Designing a minibinder against a bacterial YCII-related domain

A glutamate on one of the target's helices is the most distinctive residue of this site, offering both a charged tip and a short stalk to pack against. The target is a bacterial YCII-related domain-containing protein, and the binder has 80 residues.

Target sequence: MHVLLFYEVAPDYLERRAQFRAEHLSLAWEAHARGELLLAGALADPVDGGVLLFRGDSPVVAERFAHADPYVRNGLVTRWRVRPWTTVVGDDATSPVRPGARQGGEPLRSGA

Starting binder: SEEELAAASGKVSPAEVRRRFSEYVEMLKRLGREAGIDEEEFLSARRHALKYARQGVPLDEEDVRDLILAAQQKRAAAKQ

This is the structural model for those sequences.
């Protein structure tokens, strides 16, 4: 399944992340190497948050990352939320839906 | 040496602080000119660069851009 981790950041996040950025990126690239973290980045215009996309069997993979993240441990991230994400379009979608697909003989209403 | 004693104790020597701060200020001048920052934004970012130099935190250009963006965001919020 896909899982999104949303970071909300402190007002001084940009000035403070220099101290923790190497450790944060190491943790992220290690998670990527395990096949857990697919994409991660800072929101822009303004730079006021982060989004991390995970793959795993449950939201726990994202929760574990957040608990270990020096950005969270040191208060650069002031709040984080984890949401399952139903992906229906793209080569990497976990629940692909094609136009005109049916479920139980009834037309499928796509809304992803 | 003073630098060797500071490294053994985990403290940043005064010479290393001056060297780092000078490097960070040169990056800040160049990147700040590119971003069009004003004097208040420059002084705010420079104050934080000095803090990091004293702490022994290495800054690259991306980190200095973050300091500039933080100063600009504070300025923009104050105008609201």
């Amino acid at each position: 399944m896909h899982v999104l981790l949303f970071y909300e950041v402190a007002p001084d996040y940009l000035e403070r992340r220099a101290q923790f950025r190497a450790e944060h990126l190491s943790l992220a690239w290690e998670a990527h190497a395990r096949g857990e973290l697919l994409l991660a980045g800072a929101l822009a215009d303004p730079v006021d948050g982060g989004v991390l996309l995970f793959r795993g069997d449950s939201p726990v993979v994202a929760e574990r990352f957040a608990h270990a993240d020096p950005y969270v441990r040191n208060g650069l991230v002031t709040r984080w939320r984890v949401r399952p994400w139903t992906t229906v379009v793209g080569d990497d979608a976990t629940s692909p839906v094609r136009p005109g697909a049916r479920q139980g003989g009834e037309p499928l209403r796509s809304g992803a | 040496s003073e630098e060797e004693l500071a490294a053994a104790s985990g403290k940043v020597s005064p010479a290393e602080v001056r060297r780092r701060f000078s490097e960070y200020v040169e990056m800040l001048k160049r990147l700040g000119r590119e971003a069009g920052i004003d004097e208040e934004e420059f002084l705010s970012a420079r104050r934080h660069a000095l803090k990091y130099a004293r702490q022994g935190v290495p800054l690259d250009e991306e980190d200095v851009r973050d300091l500039i963006l933080a100063a600009q965001q504070k300025r923009a919020a104050a105008k609201q």

Every structure and binding effect here comes from prediction, and nothing has been measured.

That glutamate is the target's Glu15. At the start, it hydrogen bonds with the binder's His48, touches Tyr52 and Ala70, and forms a salt bridge with Lys74. Nearby, target Leu14 and Ala18 offer nonpolar surface, while target Arg17 and Arg21 pair with binder aspartates. All mutations are in the binder, and each variant is compared with the parent sequence, meaning the best design so far.

The first variant has lysine in place of Arg33, isoleucine in place of His48 and phenylalanine in place of Leu67. Predicted affinity is much higher, and this becomes the parent sequence. In helix 3, Ile48 gives up the histidine's hydrogen bond but still rests against target Glu15. In helix 4, where leucine only grazed Glu15, Phe67 covers both it and target Ala18. Binder Gln73 also gains contacts with the target's Pro46 and Val47, including a backbone hydrogen bond to the latter, while binder Val57 loses its packing. Position 33, in helix 2, has no lasting contact either way. The ring's broader surface is a plausible benefit, though the mutations cannot be credited separately.

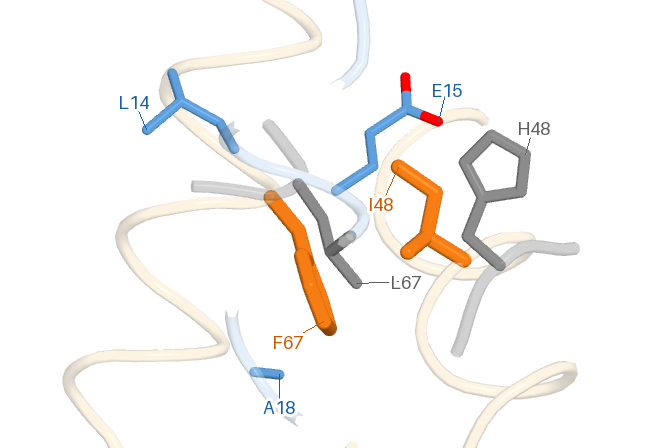
Phe67 and Ile48 replace leucine and histidine near target Leu14, Glu15 and Ala18, with old side chains gray, new ones orange and target residues blue. Dashes in these pictures mark polar contacts in a single prediction; some don't hold up in repeat predictions, and the text doesn't count them.

With arginine in place of Tyr52 and valine in place of Asp60, predicted affinity is lower. Tyr52, in helix 3, hydrogen bonds to the backbone of target Glu15 and Arg16. Arginine keeps only the first bond, and its packing shifts from Glu15 and Ala18 to target Gln19. In the binder's loop, uncharged Val60 cannot keep the salt bridge to target Arg21. Either loss could matter.

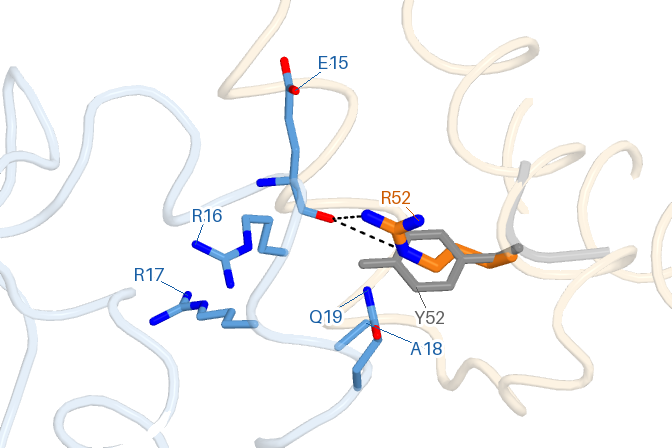
Arginine in place of Tyr52, beside target Glu15 through Gln19.

Next come valine in place of Ile48, threonine in place of Glu62 and aspartate in place of Leu69. Predicted affinity is far lower, and the binder has no reliable placement. In the parent sequence, Ile48 lies against target Glu15, Glu62 skims target Arg21, and Leu69 brushes target Leu14 and Val47. A charge beside those two hydrophobic residues may be costly.

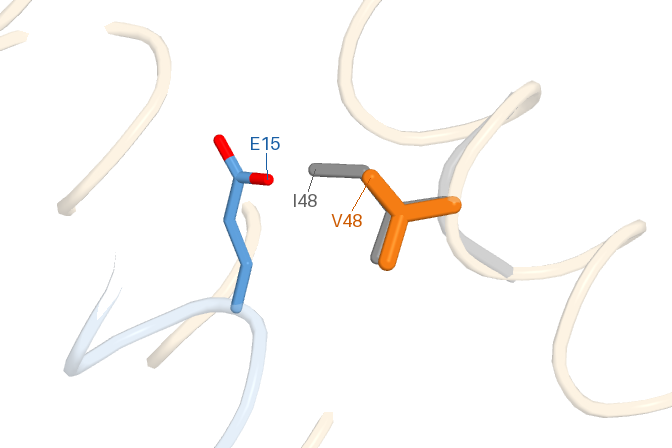
Valine in place of Ile48 near target Glu15, overlaid on the parent's pose.

Aspartate in place of Glu62, asparagine in place of Phe67 and methionine in place of Leu69 give a much lower predicted affinity. The binding geometry becomes uncertain. Of these helix 4 mutations, asparagine is the largest chemical change, leaving a small polar group where a ring covered target Glu15 and Ala18.

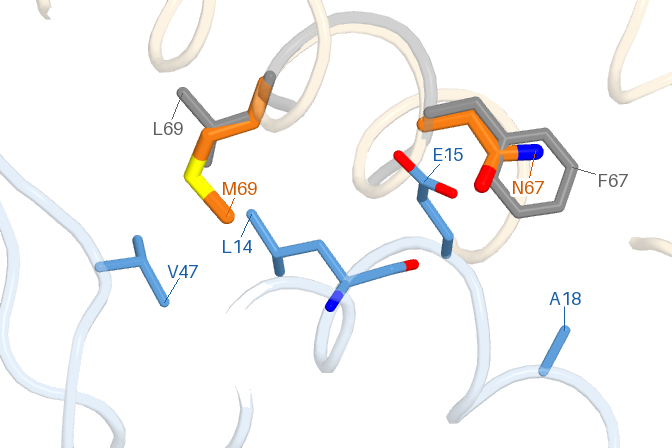
Asn67 and Met69 near target Leu14, Glu15, Ala18 and Val47, overlaid on the parent's pose.

Another variant carries leucine in place of Asp63, glutamine in place of Leu69 and lysine in place of Ala70. Its predicted affinity is far lower. The binder sits differently: Leu63 lies against target Arg21, Ala22 and Leu25, Lys70 bonds to the backbone of target Gln19, and Gln69 has no consistent partner. These contacts apparently fail to make up for losing Asp63's salt bridge to Arg21 and Ala70's fit against target Leu14.

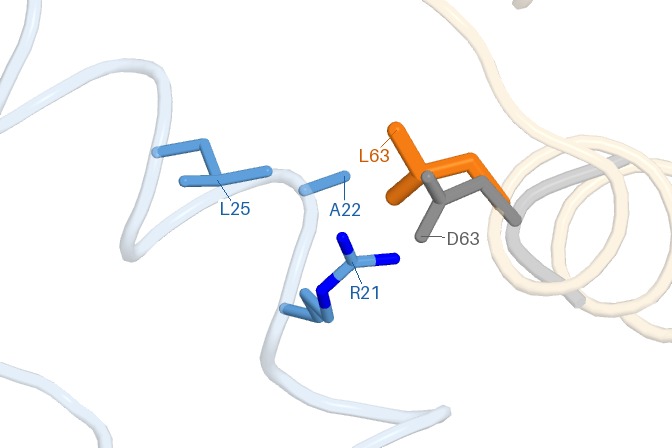
Leucine in place of Asp63 by target Arg21, Ala22 and Leu25, with the old binder overlaid on the new pose.

Serine in place of Asp66 and isoleucine in place of Leu69 leave predicted affinity much lower, with no dependable pose. Asp66, in helix 4, leans on target Leu14 and pairs with target Arg17, and serine has no charge for that pairing. Isoleucine stays hydrophobic but suits a helix less well than leucine, which could add to the cost.

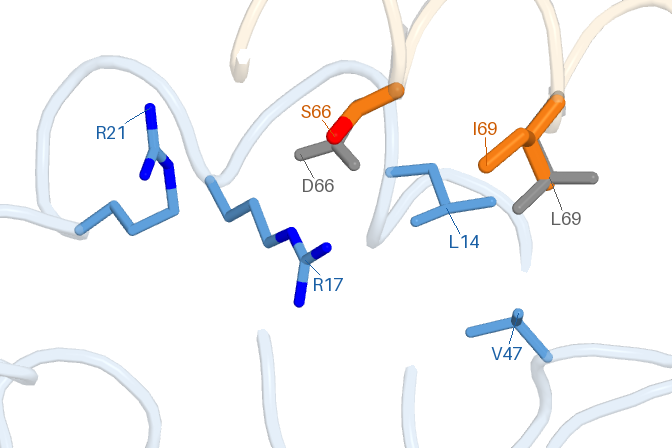
Ser66 and Ile69 near target Leu14, Arg17, Arg21 and Val47, overlaid on the parent's pose.

With tryptophan in place of Val57 and tyrosine in place of Glu62, predicted affinity is essentially unchanged, so the parent sequence stays. The rings turn glancing contacts into fuller packing, Trp57 on target Gln19 and Tyr62 on target Arg21, while binder Phe67 loses target Ala18. These edge positions seem to accept bulk without a net benefit.

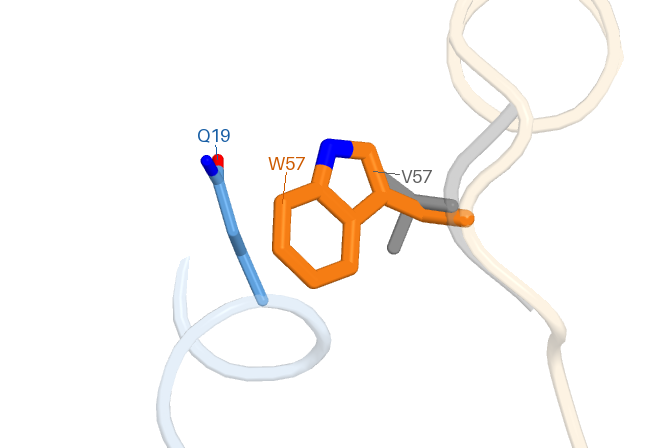
Tryptophan in place of Val57, beside target Gln19.

Combining lysine in place of Tyr52, glutamate in place of Asp66 and leucine in place of Phe67 makes predicted affinity far lower. No clear binding mode emerges. Both rings that lay over target Glu15 and Ala18 are gone, which seems a likelier cause than lengthening the acid that faces target Arg17.

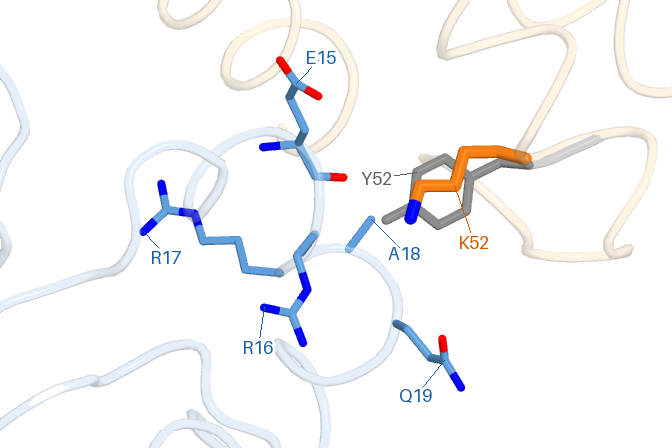
Lysine in place of Tyr52 near target Glu15 through Gln19, overlaid on the parent's pose.

For leucine in place of Phe67 with valine in place of Ala70, predicted affinity is lower. Leu67 only skims target Glu15 and misses Ala18. Val70 adds Glu15 to alanine's contact with target Leu14, but binder Tyr52 stops packing against Glu15, and binder Gln73 loses target Pro46 and its backbone bond to Val47. The pair appears to loosen the surrounding fit.

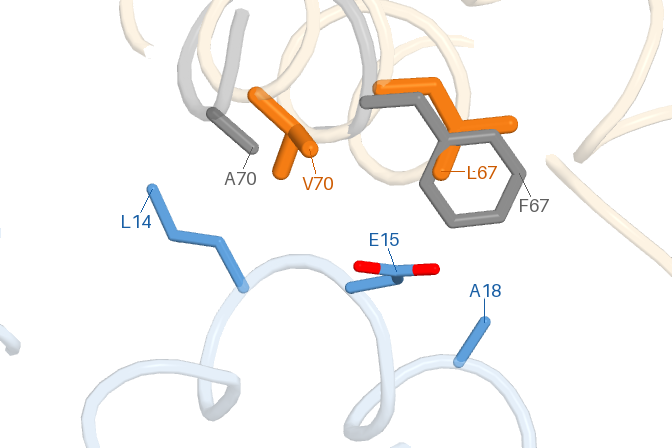
Val70 and Leu67 beside target Leu14, Glu15 and Ala18.

Tyrosine in place of Asp63 and leucine in place of Gln73 result in much lower predicted affinity and an unresolved pose. Each removes a polar link from helix 4. Tyrosine cannot form a salt bridge with target Arg21, and leucine's side chain cannot hydrogen bond to the backbone of target Val47.

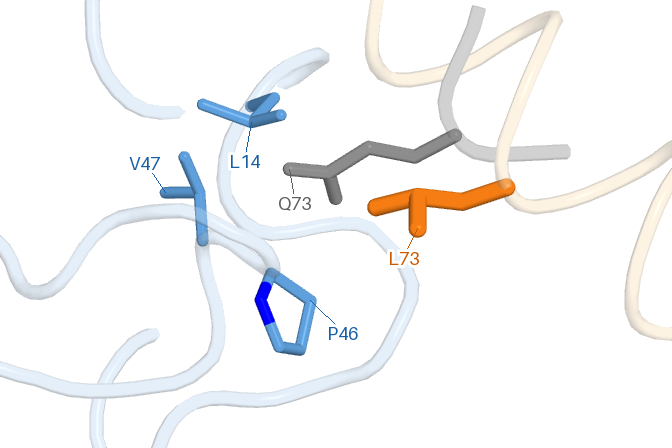
Leucine in place of Gln73, with target Leu14, Pro46 and Val47.

The following variant has methionine in place of Leu69 and valine in place of Lys74. Predicted affinity is far lower, and the binder cannot be placed with confidence. Lys74, in helix 4, supplied the binder's only salt bridge to target Glu15, so its loss is a natural suspect. However, Met69 also appeared in an earlier variant with the same outcome.

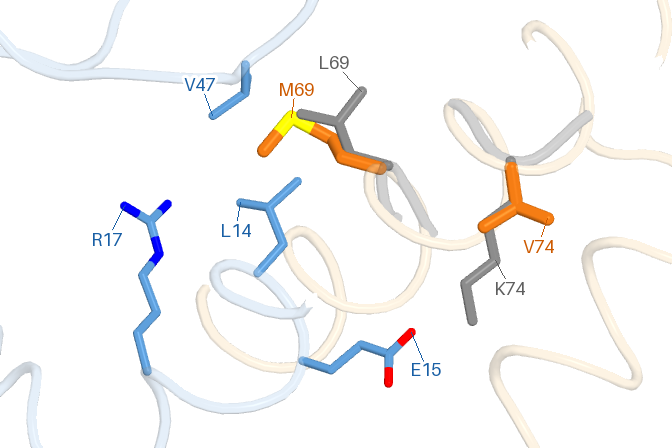
Met69 and Val74 near target Leu14, Glu15, Arg17 and Val47, overlaid on the parent's pose.

Given asparagine in place of Tyr52 and leucine in place of Gln73, the binder has much lower predicted affinity. Its position is again uncertain. Both original residues hydrogen bond to target backbone, Tyr52 at Glu15 and Arg16, and Gln73 at Val47. Asparagine is probably too short to stand in for tyrosine, and leucine lacks a polar group.

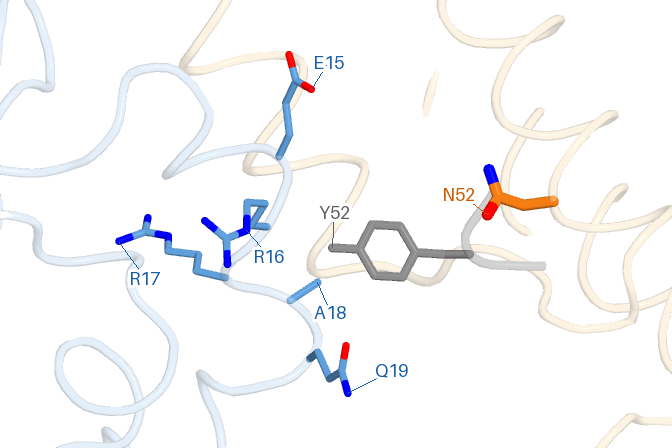
Asparagine in place of Tyr52 near target Glu15 through Gln19, overlaid on the parent's pose.

Leucine in place of Phe21, histidine in place of Ile48 and leucine in place of Phe67 bring a far lower predicted affinity, without a trustworthy pose. The latter two restore the starting residues around target Glu15, supporting the idea that this pair drove the earlier gain. Binder Phe21, in helix 2, has no regular target contact, so any effect there is presumably indirect.

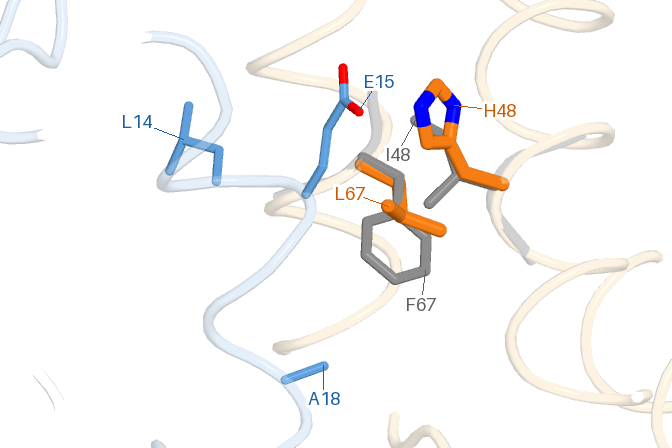
Leu67 and His48 near target Leu14, Glu15 and Ala18, overlaid on the parent's pose.

With glutamine in place of Asp60 and asparagine in place of Leu69, predicted affinity is much lower and the docking is unclear. Glutamine removes a charge facing target Arg21, and asparagine puts a polar group by target Leu14 and Val47. Every variant altering Leu69 has fared poorly, which its light contacts do not explain, though each carried other mutations too.

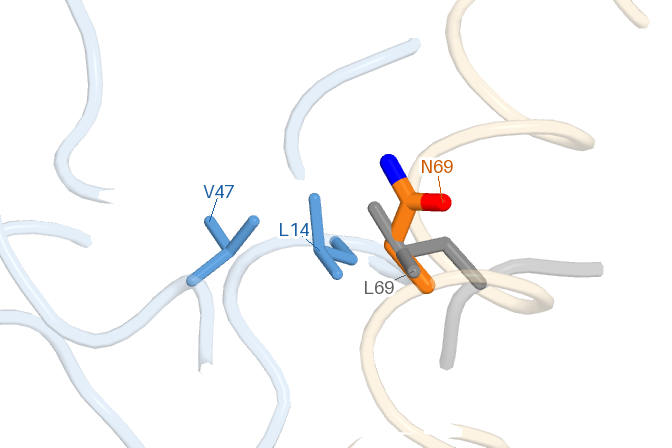
Asparagine in place of Leu69 near target Leu14 and Val47, overlaid on the parent's pose.

Glutamine in place of Tyr52, glutamine in place of Asp60 and isoleucine in place of Phe67 together make predicted affinity far lower. Gln52 keeps the backbone bond to target Glu15 but loses the one to Arg16, along with the ring's packing. Neither Gln60 nor Ile67 holds a target contact. Binder Val57 picks up target Gln19, apparently too little to compensate.

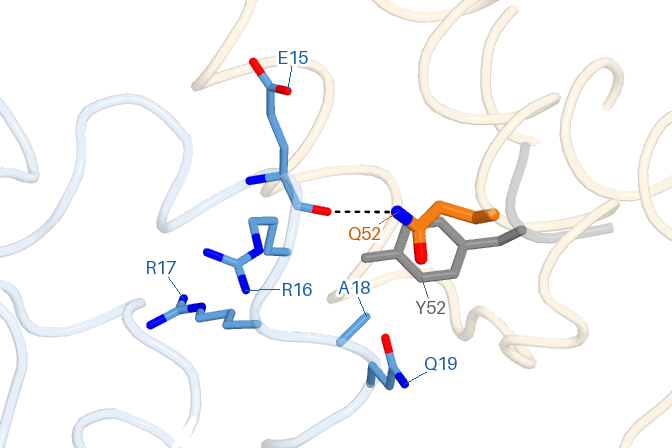
Glutamine in place of Tyr52, beside target Glu15 through Gln19.

Then come valine in place of Ile48 and serine in place of Ala70. Predicted affinity is higher, and both carry forward into a new parent sequence. Val48 still rests on target Glu15. Ser70 keeps alanine's contact with target Leu14 and adds packing and a hydrogen bond to Glu15. A small hydroxyl that satisfies the glutamate with little extra bulk is the likely benefit, although serine is not tested alone.

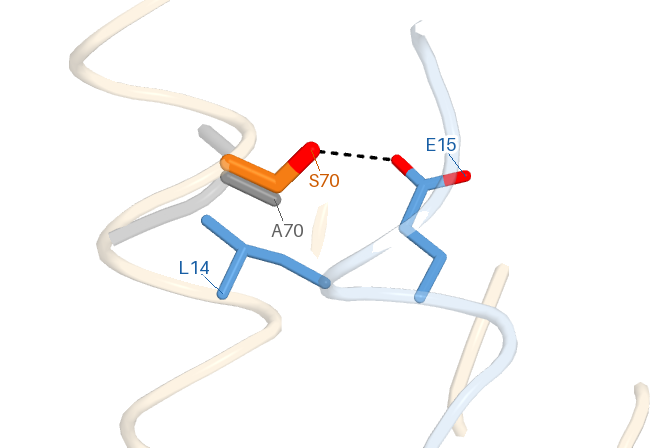
Serine in place of Ala70, beside target Leu14 and Glu15.

Tyrosine in place of Phe67, alanine in place of Ser70 and arginine in place of Lys74 yield much lower predicted affinity, with no convincing pose. All three positions face target Glu15. Alanine removes the new hydrogen bond, tyrosine adds a hydroxyl to a closely packed ring, and arginine reshapes the salt bridge partner. Modest changes may add up in such a crowded spot.

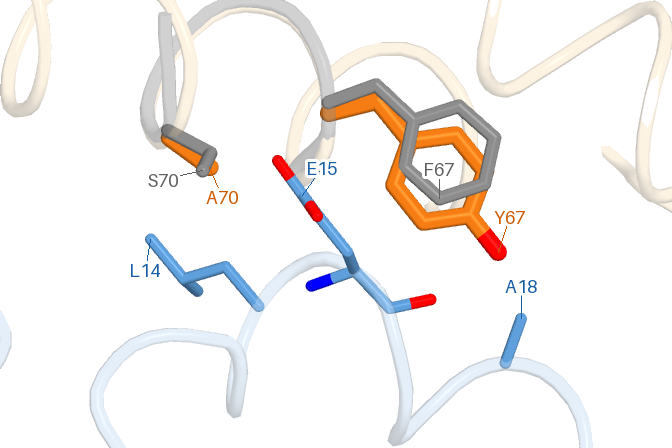
Tyr67 and Ala70 near target Leu14, Glu15 and Ala18, overlaid on the parent's pose.

The best design overall differs from the start by Lys33, Val48, Phe67 and Ser70. Its predicted affinity is much higher than the starting binder's, and its interface is modelled with confidence.

Final binder: SEEELAAASGKVSPAEVRRRFSEYVEMLKRLGKEAGIDEEEFLSARRVALKYARQGVPLDEEDVRDFILSAQQKRAAAKQ

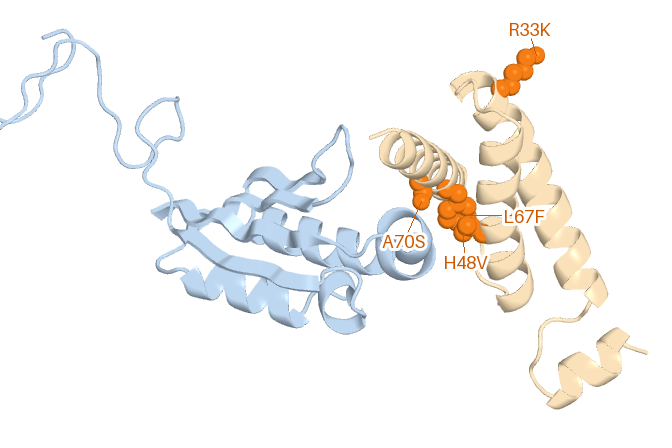
The final complex, with the target pale blue, the binder pale orange and side chains that differ from the start as orange spheres.

For this target, the predictions favor surrounding Glu15 with both packing and polar partners. On the binder, that means valine or isoleucine at 48, phenylalanine at 67, a small hydroxyl at 70 and lysine at 74, with Tyr52 adding a ring and backbone hydrogen bonds. They also favor aspartates at 60 and 63 for target Arg21 and at 66 for target Arg17, leucine at 69 beside target Leu14, and glutamine at 73 to reach the target's Pro46 and Val47 loop.

They argue against losing the rings at 52 and 67, removing the salt bridges, replacing Leu69 or Gln73, or putting a larger side chain than serine at 70. Extra bulk at 57 and 62 brings no predicted gain. Since every variant combines mutations, the evidence is firmer for this overall pattern than for any single residue.